How does an antibody fit a surface that is oily in one place and densely charged in the next? This mostly helical site, on an ANTAR domain-containing protein from Hyphomicrobiales, sets a nonpolar patch beside a cluster of arginines, with acidic side chains close by. Covering such a surface displaces water from charged groups, which then need other partners.

The target's sequence: MDYAHTDDGCFDDSALLVMGVAFDDACRSLRHLSRNYQTRELLALRIVGAAIRGERDPIRLCSQATSGLHVANGAELMSA

The starting antibody Fv: VH: QVQLKESGPGLVAPSQSLSITCTVSGFPIILYDVNWVRQPPGKGLEWLGMIKFFDNTDYNSALKSRLSISKDNSKSQVFLKMNSLHTDDTARYYCARGDEEGIDYWGQGTTLTVSS VL: DIQMTQSPASLSASVGETVTITCRASGNIYNYLAWYQQKQGKSPQLLVYYADDLADGVPSRFSGSGSGTQYSLKINSLQPEDFGSYYCQHLYGSQHTFGGGTKLEIK

Antibody residues carry H: for the heavy chain or L: for the light chain, and target residues have no prefix. Numbering runs sequentially along each chain and follows no antibody scheme. Every structure and verdict here is a computed prediction about the interface, untested by experiment. Each step mutates the running best, at first the starting design, and is compared with it.

What does H:N56S + L:Y49F + L:G93E do to the starting design?

H:Asn56 in CDR-H2 rests against Leu17, the framework residue L:Tyr49 lies against Arg35, and L:Gly93 in CDR-L3 has no lasting contact. The variant is inferior by the score and is dropped. H:Ser56 leaves Leu17, L:Phe49 stays on Arg35, and L:Glu93 only grazes Arg28. The salt bridge from H:Lys52 to Asp24 also disappears. A looser CDR-H2 may be the cost, though no single mutation can be blamed.

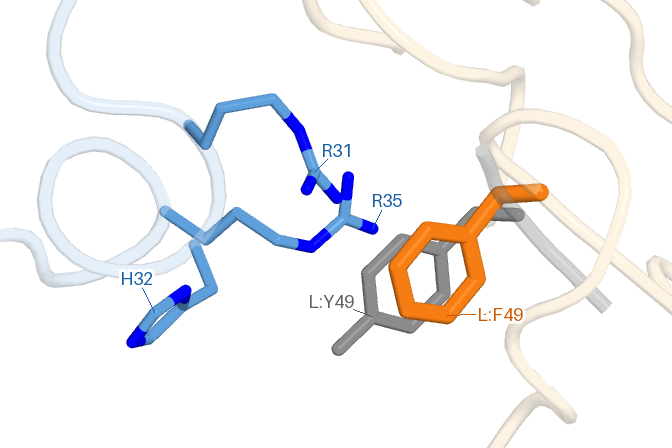
L:Y49F beside Arg31, His32 and Arg35, with the old side chain gray, the new one orange and the target's residues blue. These views use one predicted model apiece and draw its polar contacts as dashes; a bond that most other predictions lack is treated as absent in the text.

How does H:L31M + H:Y32D + H:D99Y compare?

In CDR-H1, H:Leu31 touches Tyr3, Tyr37 and Glu41 and hydrogen-bonds through its backbone to Arg40, which H:Tyr32 also contacts. H:Asp99 in CDR-H3 forms a salt bridge with Arg35. The score is about level, so the starting design stays. H:Met31 keeps leucine's partners, H:Asp32 pairs with Arg40, and H:Tyr99 touches Arg35 without a charge to offer. One salt bridge gained may offset one lost.

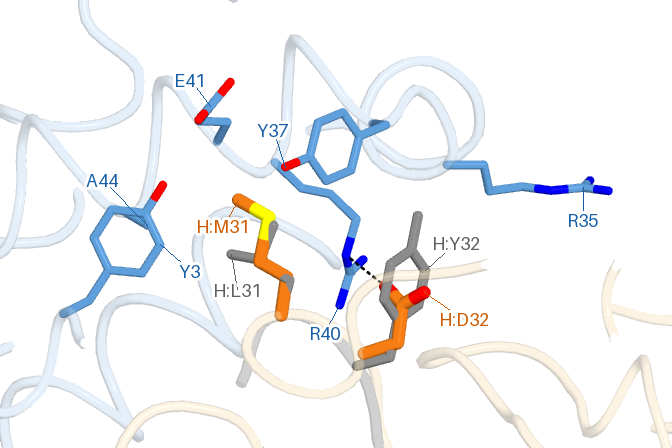
H:L31M + H:Y32D near Tyr3, Tyr37, Arg40 and Glu41.

What follows from H:L31K + H:D99N + L:Y32N?

H:Leu31 sits among Tyr3, Tyr37 and Glu41, H:Asp99 pairs with Arg35, and L:Tyr32 in CDR-L1 leans on Arg28. This step is far inferior by the score and is discarded. The antibody cannot be placed reliably on the target, so there are no new contacts to interpret. Disturbing three separate contact points at once may be too much.

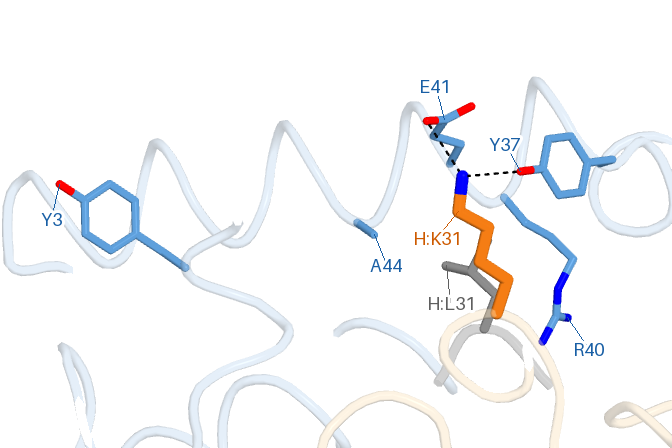
H:L31K with Tyr3, Tyr37, Arg40 and Glu41.

What about L:Y32R alone?

The ring of L:Tyr32 lies against Arg28. By the score, arginine is inferior, and tyrosine stays. L:Arg32 still touches Arg28 but brings two positive charges together, and the backbones of H:Glu100 and L:Leu91 lose their hydrogen bonds to Arg28. Repulsion probably unsettles that target side chain.

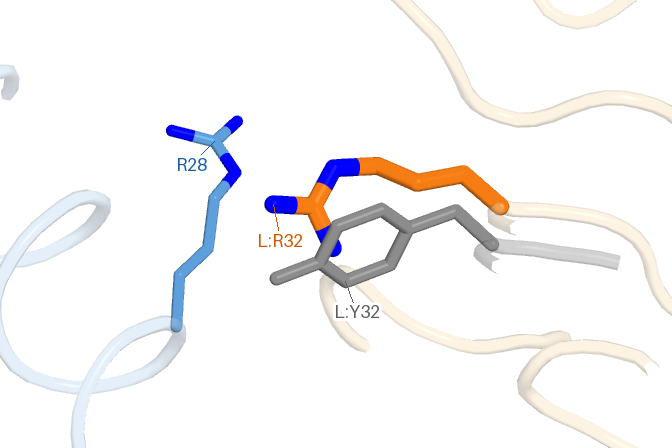
L:Y32R next to Arg28.

Where does H:N56R + L:Y30D lead?

H:Asn56 touches Leu17, while L:Tyr30 in CDR-L1 makes no persistent contact. The pair is superior by the score, and both mutations enter the running best. H:Arg56 lies over Gly20, hydrogen-bonds to its backbone and forms a salt bridge with Asp24. Elsewhere, H:Tyr32 gains contact with Tyr37. Since L:Asp30 stays off the target, arginine is the likelier contributor, although the step does not separate them.

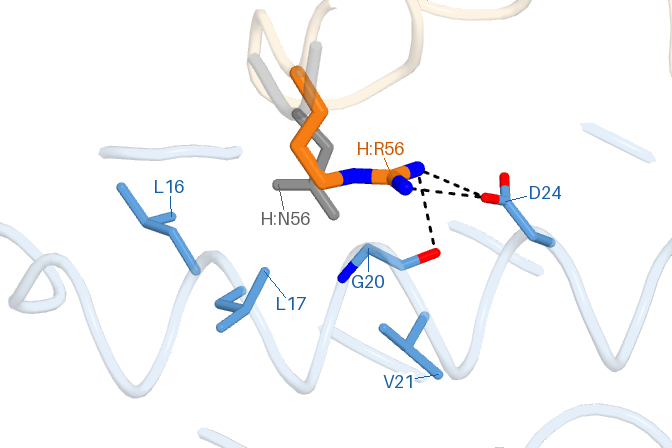
H:N56R near Leu17, Gly20 and Asp24.

How does H:E101W + L:Y50D fare?

Both original residues meet Arg31, H:Glu101 in CDR-H3 through a salt bridge and L:Tyr50 in CDR-L2 through packing. The result is roughly a tie, and neither mutation is kept. L:Asp50 takes over the salt bridge and hydrogen-bonds to His32, while H:Trp101 spreads across Arg31, His32, Ser34 and Arg35. However, H:Tyr32 loses its hydrogen bonds to the backbones of Arg35 and Tyr37, which may cancel the gains.

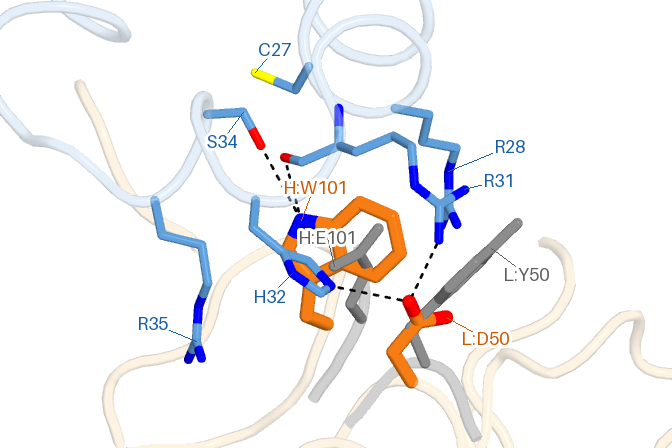
H:E101W + L:Y50D with Arg31, His32, Ser34 and Arg35.

What is the effect of H:E100Q?

H:Glu100 in CDR-H3 rests on Arg28 and forms a salt bridge with Arg40, while lying close to the negative Asp24. Glutamine is superior by the score and is carried forward. H:Gln100 touches Cys27 as well as Arg28. With nearly the same shape and no charge, it probably relieves a repulsion from Asp24 that costs more than the salt bridge provides.

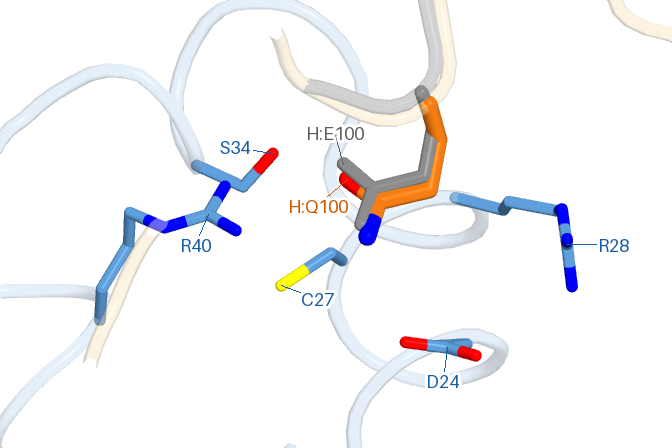
H:E100Q among Asp24, Cys27, Arg28 and Arg40.

What does L:D53E bring?

L:Asp53 in CDR-L2 forms a salt bridge with Arg31. The score hardly moves, and aspartate remains. L:Glu53 makes the same bridge, suggesting that the flexible arginine accommodates either length of acid.

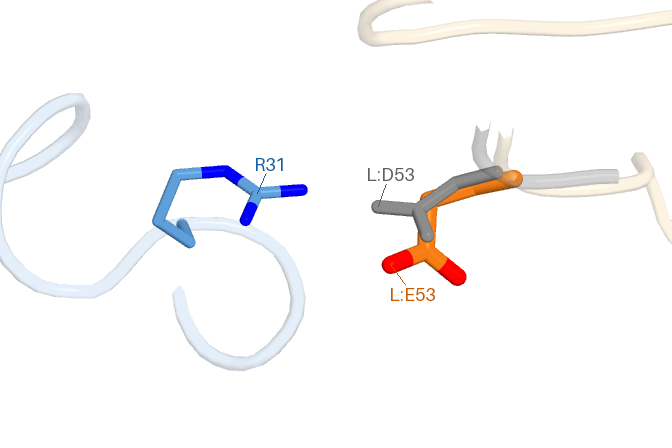
L:D53E beside Arg31.

And H:I30L?

H:Ile30 in CDR-H1 sits against Tyr3. The two designs are about even by the score, so the running best is unchanged. H:Leu30 also meets Tyr3, and the two isomers seem to offer that ring similar nonpolar surfaces.

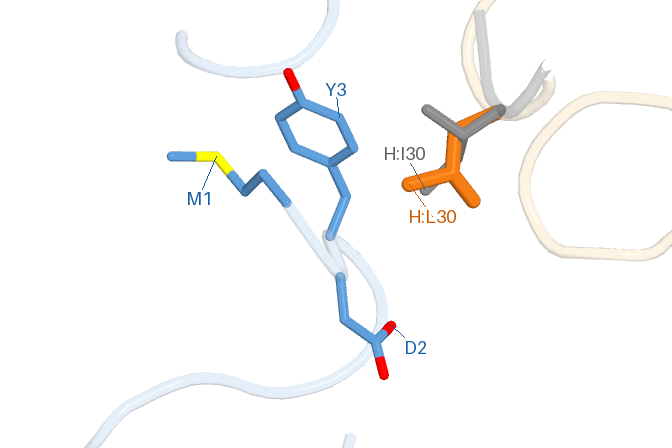
H:I30L near Met1, Asp2 and Tyr3.

What happens with H:R56K?

H:Arg56 engages the Gly20 backbone and the charge of Asp24. Lysine is inferior by the score and is not kept. H:Lys56 settles against Leu17 and makes neither polar contact. Positive charge alone appears insufficient here, perhaps because arginine's broad guanidinium group can span two acceptors more easily than lysine's single amine.

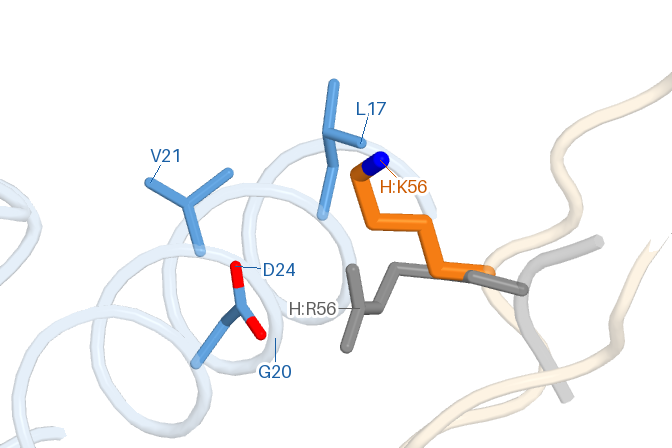
H:R56K with Leu17, Gly20, Val21 and Asp24.

How does H:P28S + H:F54A + L:Y49H turn out?

H:Pro28 in CDR-H1 touches Tyr37, H:Phe54 in CDR-H2 contacts Tyr3, Ala4, Leu16 and Met19, and L:Tyr49 lies on Arg35. By the score this combination is superior, and all three join the running best. H:Ser28 only brushes the target, H:Ala54 retains just Leu16, and L:His49 stays on Arg35. Meanwhile H:Phe53 gains Met19, H:Gln100 hydrogen-bonds to Arg40, and L:Asp53 pairs with Arg35, although H:Lys52 loses its salt bridge and H:Arg56 its hydrogen bond to Gly20. Smaller side chains may let the interface settle differently, but the credit cannot be divided.

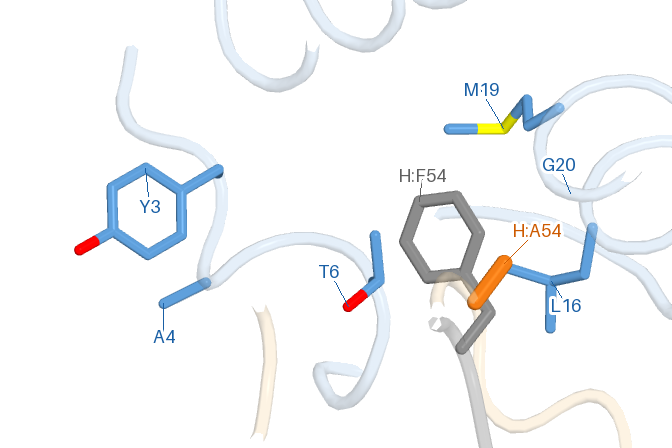
H:F54A near Tyr3, Ala4, Leu16 and Met19.

What comes of H:F53A + L:Y32M + L:Y50Q?

H:Phe53 in CDR-H2 nestles among Thr6, Met19, Phe23 and Ala44, while L:Tyr32 and L:Tyr50 flank Arg28 and Arg31, respectively. The variant is far inferior by the score and is set aside. H:Ala53 reaches only Phe23, and H:Ala54 loses Leu16. L:Met32 still touches Arg28, and L:Gln50 hydrogen-bonds to Arg31. Removing the ring from the nonpolar patch is a plausible cause, though the light-chain mutations may contribute.

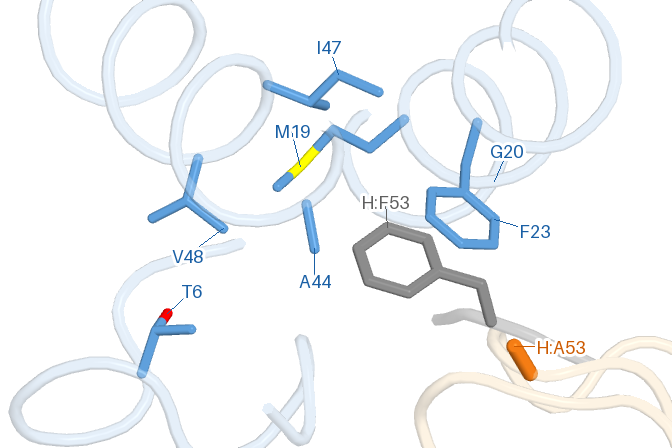
H:F53A with Thr6, Met19, Phe23 and Ala44.

What does L:Y50G do on its own?

L:Tyr50 lies against Arg31. The score stays about where it is, and tyrosine is retained. L:Gly50 has no stable contact. H:Glu101 trades its salt bridges for contacts with His32, while H:Asp99 gains a bridge to Arg35. The ring appears dispensable, possibly because nearby charges can regroup.

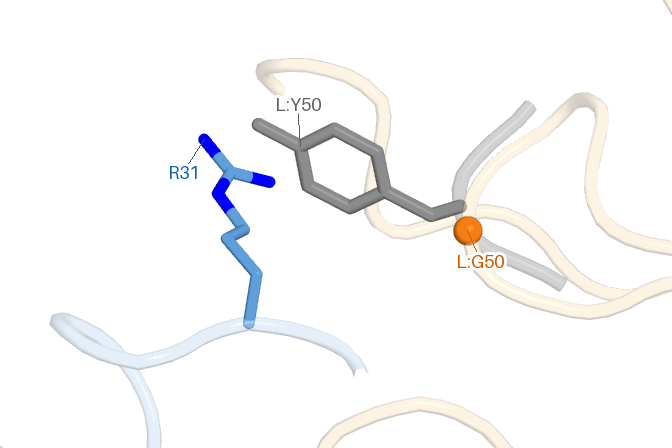
L:Y50G beside Arg31.

How does H:I30L + H:R56W + H:D99L measure up?

In the running best, H:Ile30 touches Tyr3 and Ala4, H:Arg56 rests on Leu17 and Gly20, and H:Asp99 lies against Arg35. This step is about equal by the score and is not adopted. Both leucines keep their predecessors' partners, and H:Trp56 touches Leu17. Neither replaced charge forms a salt bridge in this running best, which may explain why uncharged packing serves as well.

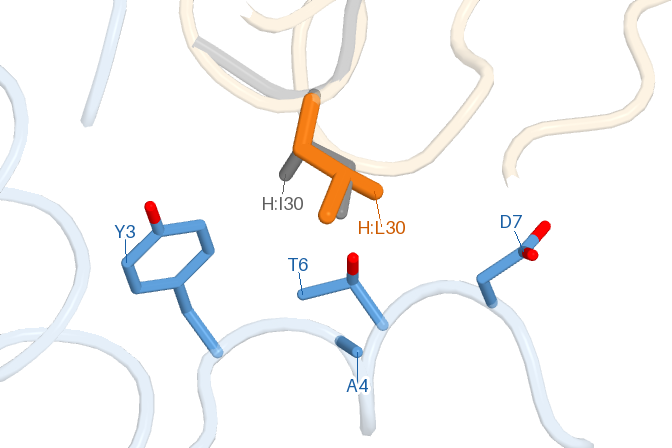
H:I30L near Tyr3, Ala4, Thr6 and Asp7.

What results from H:D55G + L:Y50L?

H:Asp55 in CDR-H2 skims Thr6 and Asp7, and L:Tyr50 contacts Arg31. By the score the pair is far inferior, and the running best stands. H:Gly55 loses touch with the target, and L:Leu50 only grazes Arg31 and His32. Hydrogen bonds from H:Tyr32 to Tyr37 and from H:Gln100 to Asp24 vanish. The direct contacts do not explain so large a drop. Glycine might loosen CDR-H2, but its effect is not isolated.

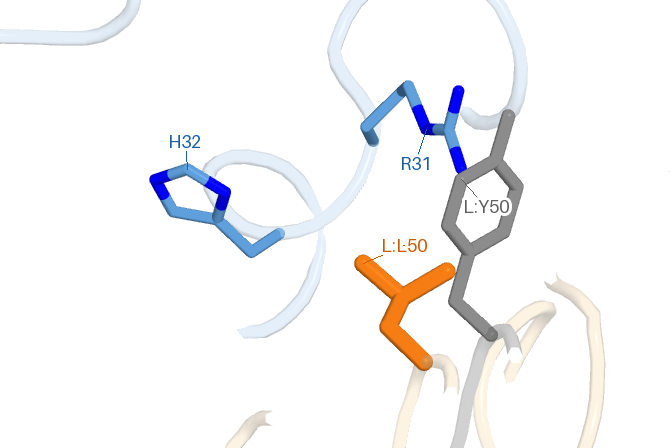
L:Y50L with Arg31 and His32.

Where does H:E101L + L:Y50R leave the design?

H:Glu101 forms salt bridges with Arg31 and Arg35, and L:Tyr50 rests on Arg31. The step is inferior by the score, so neither mutation is kept. H:Leu101 touches both arginines without balancing their charge, L:Arg50 adds a positive charge near Arg31, and L:Asp53 loses its bridge to Arg35. The paired changes probably leave this region too positive.

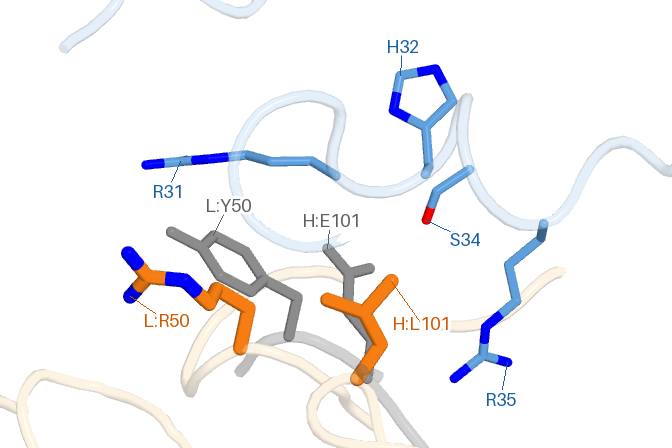
H:E101L + L:Y50R near Arg31, His32, Ser34 and Arg35.

Which design is best overall?

It carries H:P28S + H:F54A + H:N56R + H:E100Q + L:Y30D + L:Y49H. It is far superior to the start by the score, and its interface is predicted with confidence.

Its sequence: VH: QVQLKESGPGLVAPSQSLSITCTVSGFSIILYDVNWVRQPPGKGLEWLGMIKFADRTDYNSALKSRLSISKDNSKSQVFLKMNSLHTDDTARYYCARGDQEGIDYWGQGTTLTVSS VL: DIQMTQSPASLSASVGETVTITCRASGNIDNYLAWYQQKQGKSPQLLVHYADDLADGVPSRFSGSGSGTQYSLKINSLQPEDFGSYYCQHLYGSQHTFGGGTKLEIK

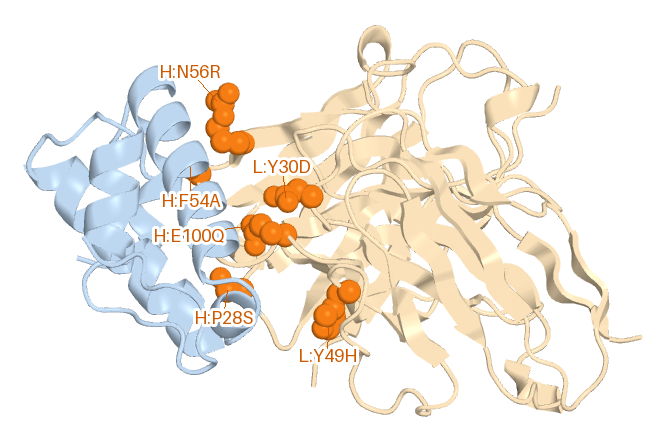
The whole final complex, with the target pale blue, the binder pale orange and the side chains that differ from the start as orange spheres.

What, then, does this target want from a binder?

On the nonpolar side, the predictions favor an aromatic H:Phe53 against Met19, Phe23 and Ala44, with a small residue sufficient at H:54. Aliphatic side chains at H:30 and H:31 cover Tyr3, and H:Tyr32 links to Tyr37 and Arg40. Near Asp24, they favor neutral glutamine over glutamate at H:100, where the amide can hydrogen-bond to both Asp24 and Arg40. At H:56, arginine is preferred to lysine while it reaches Asp24, and tryptophan appears tolerable once the position only packs.

Around the arginines, the favored arrangement keeps L:Tyr32 on Arg28, a ring at L:49 on Arg35, and acids such as H:Glu101 and L:Asp53 within reach of Arg31 and Arg35. H:99 and L:50 allow some variation. The predictions argue against placing positive charge beside these arginines and, less certainly, against shrinking H:Phe53 or turning H:Asp55 into glycine.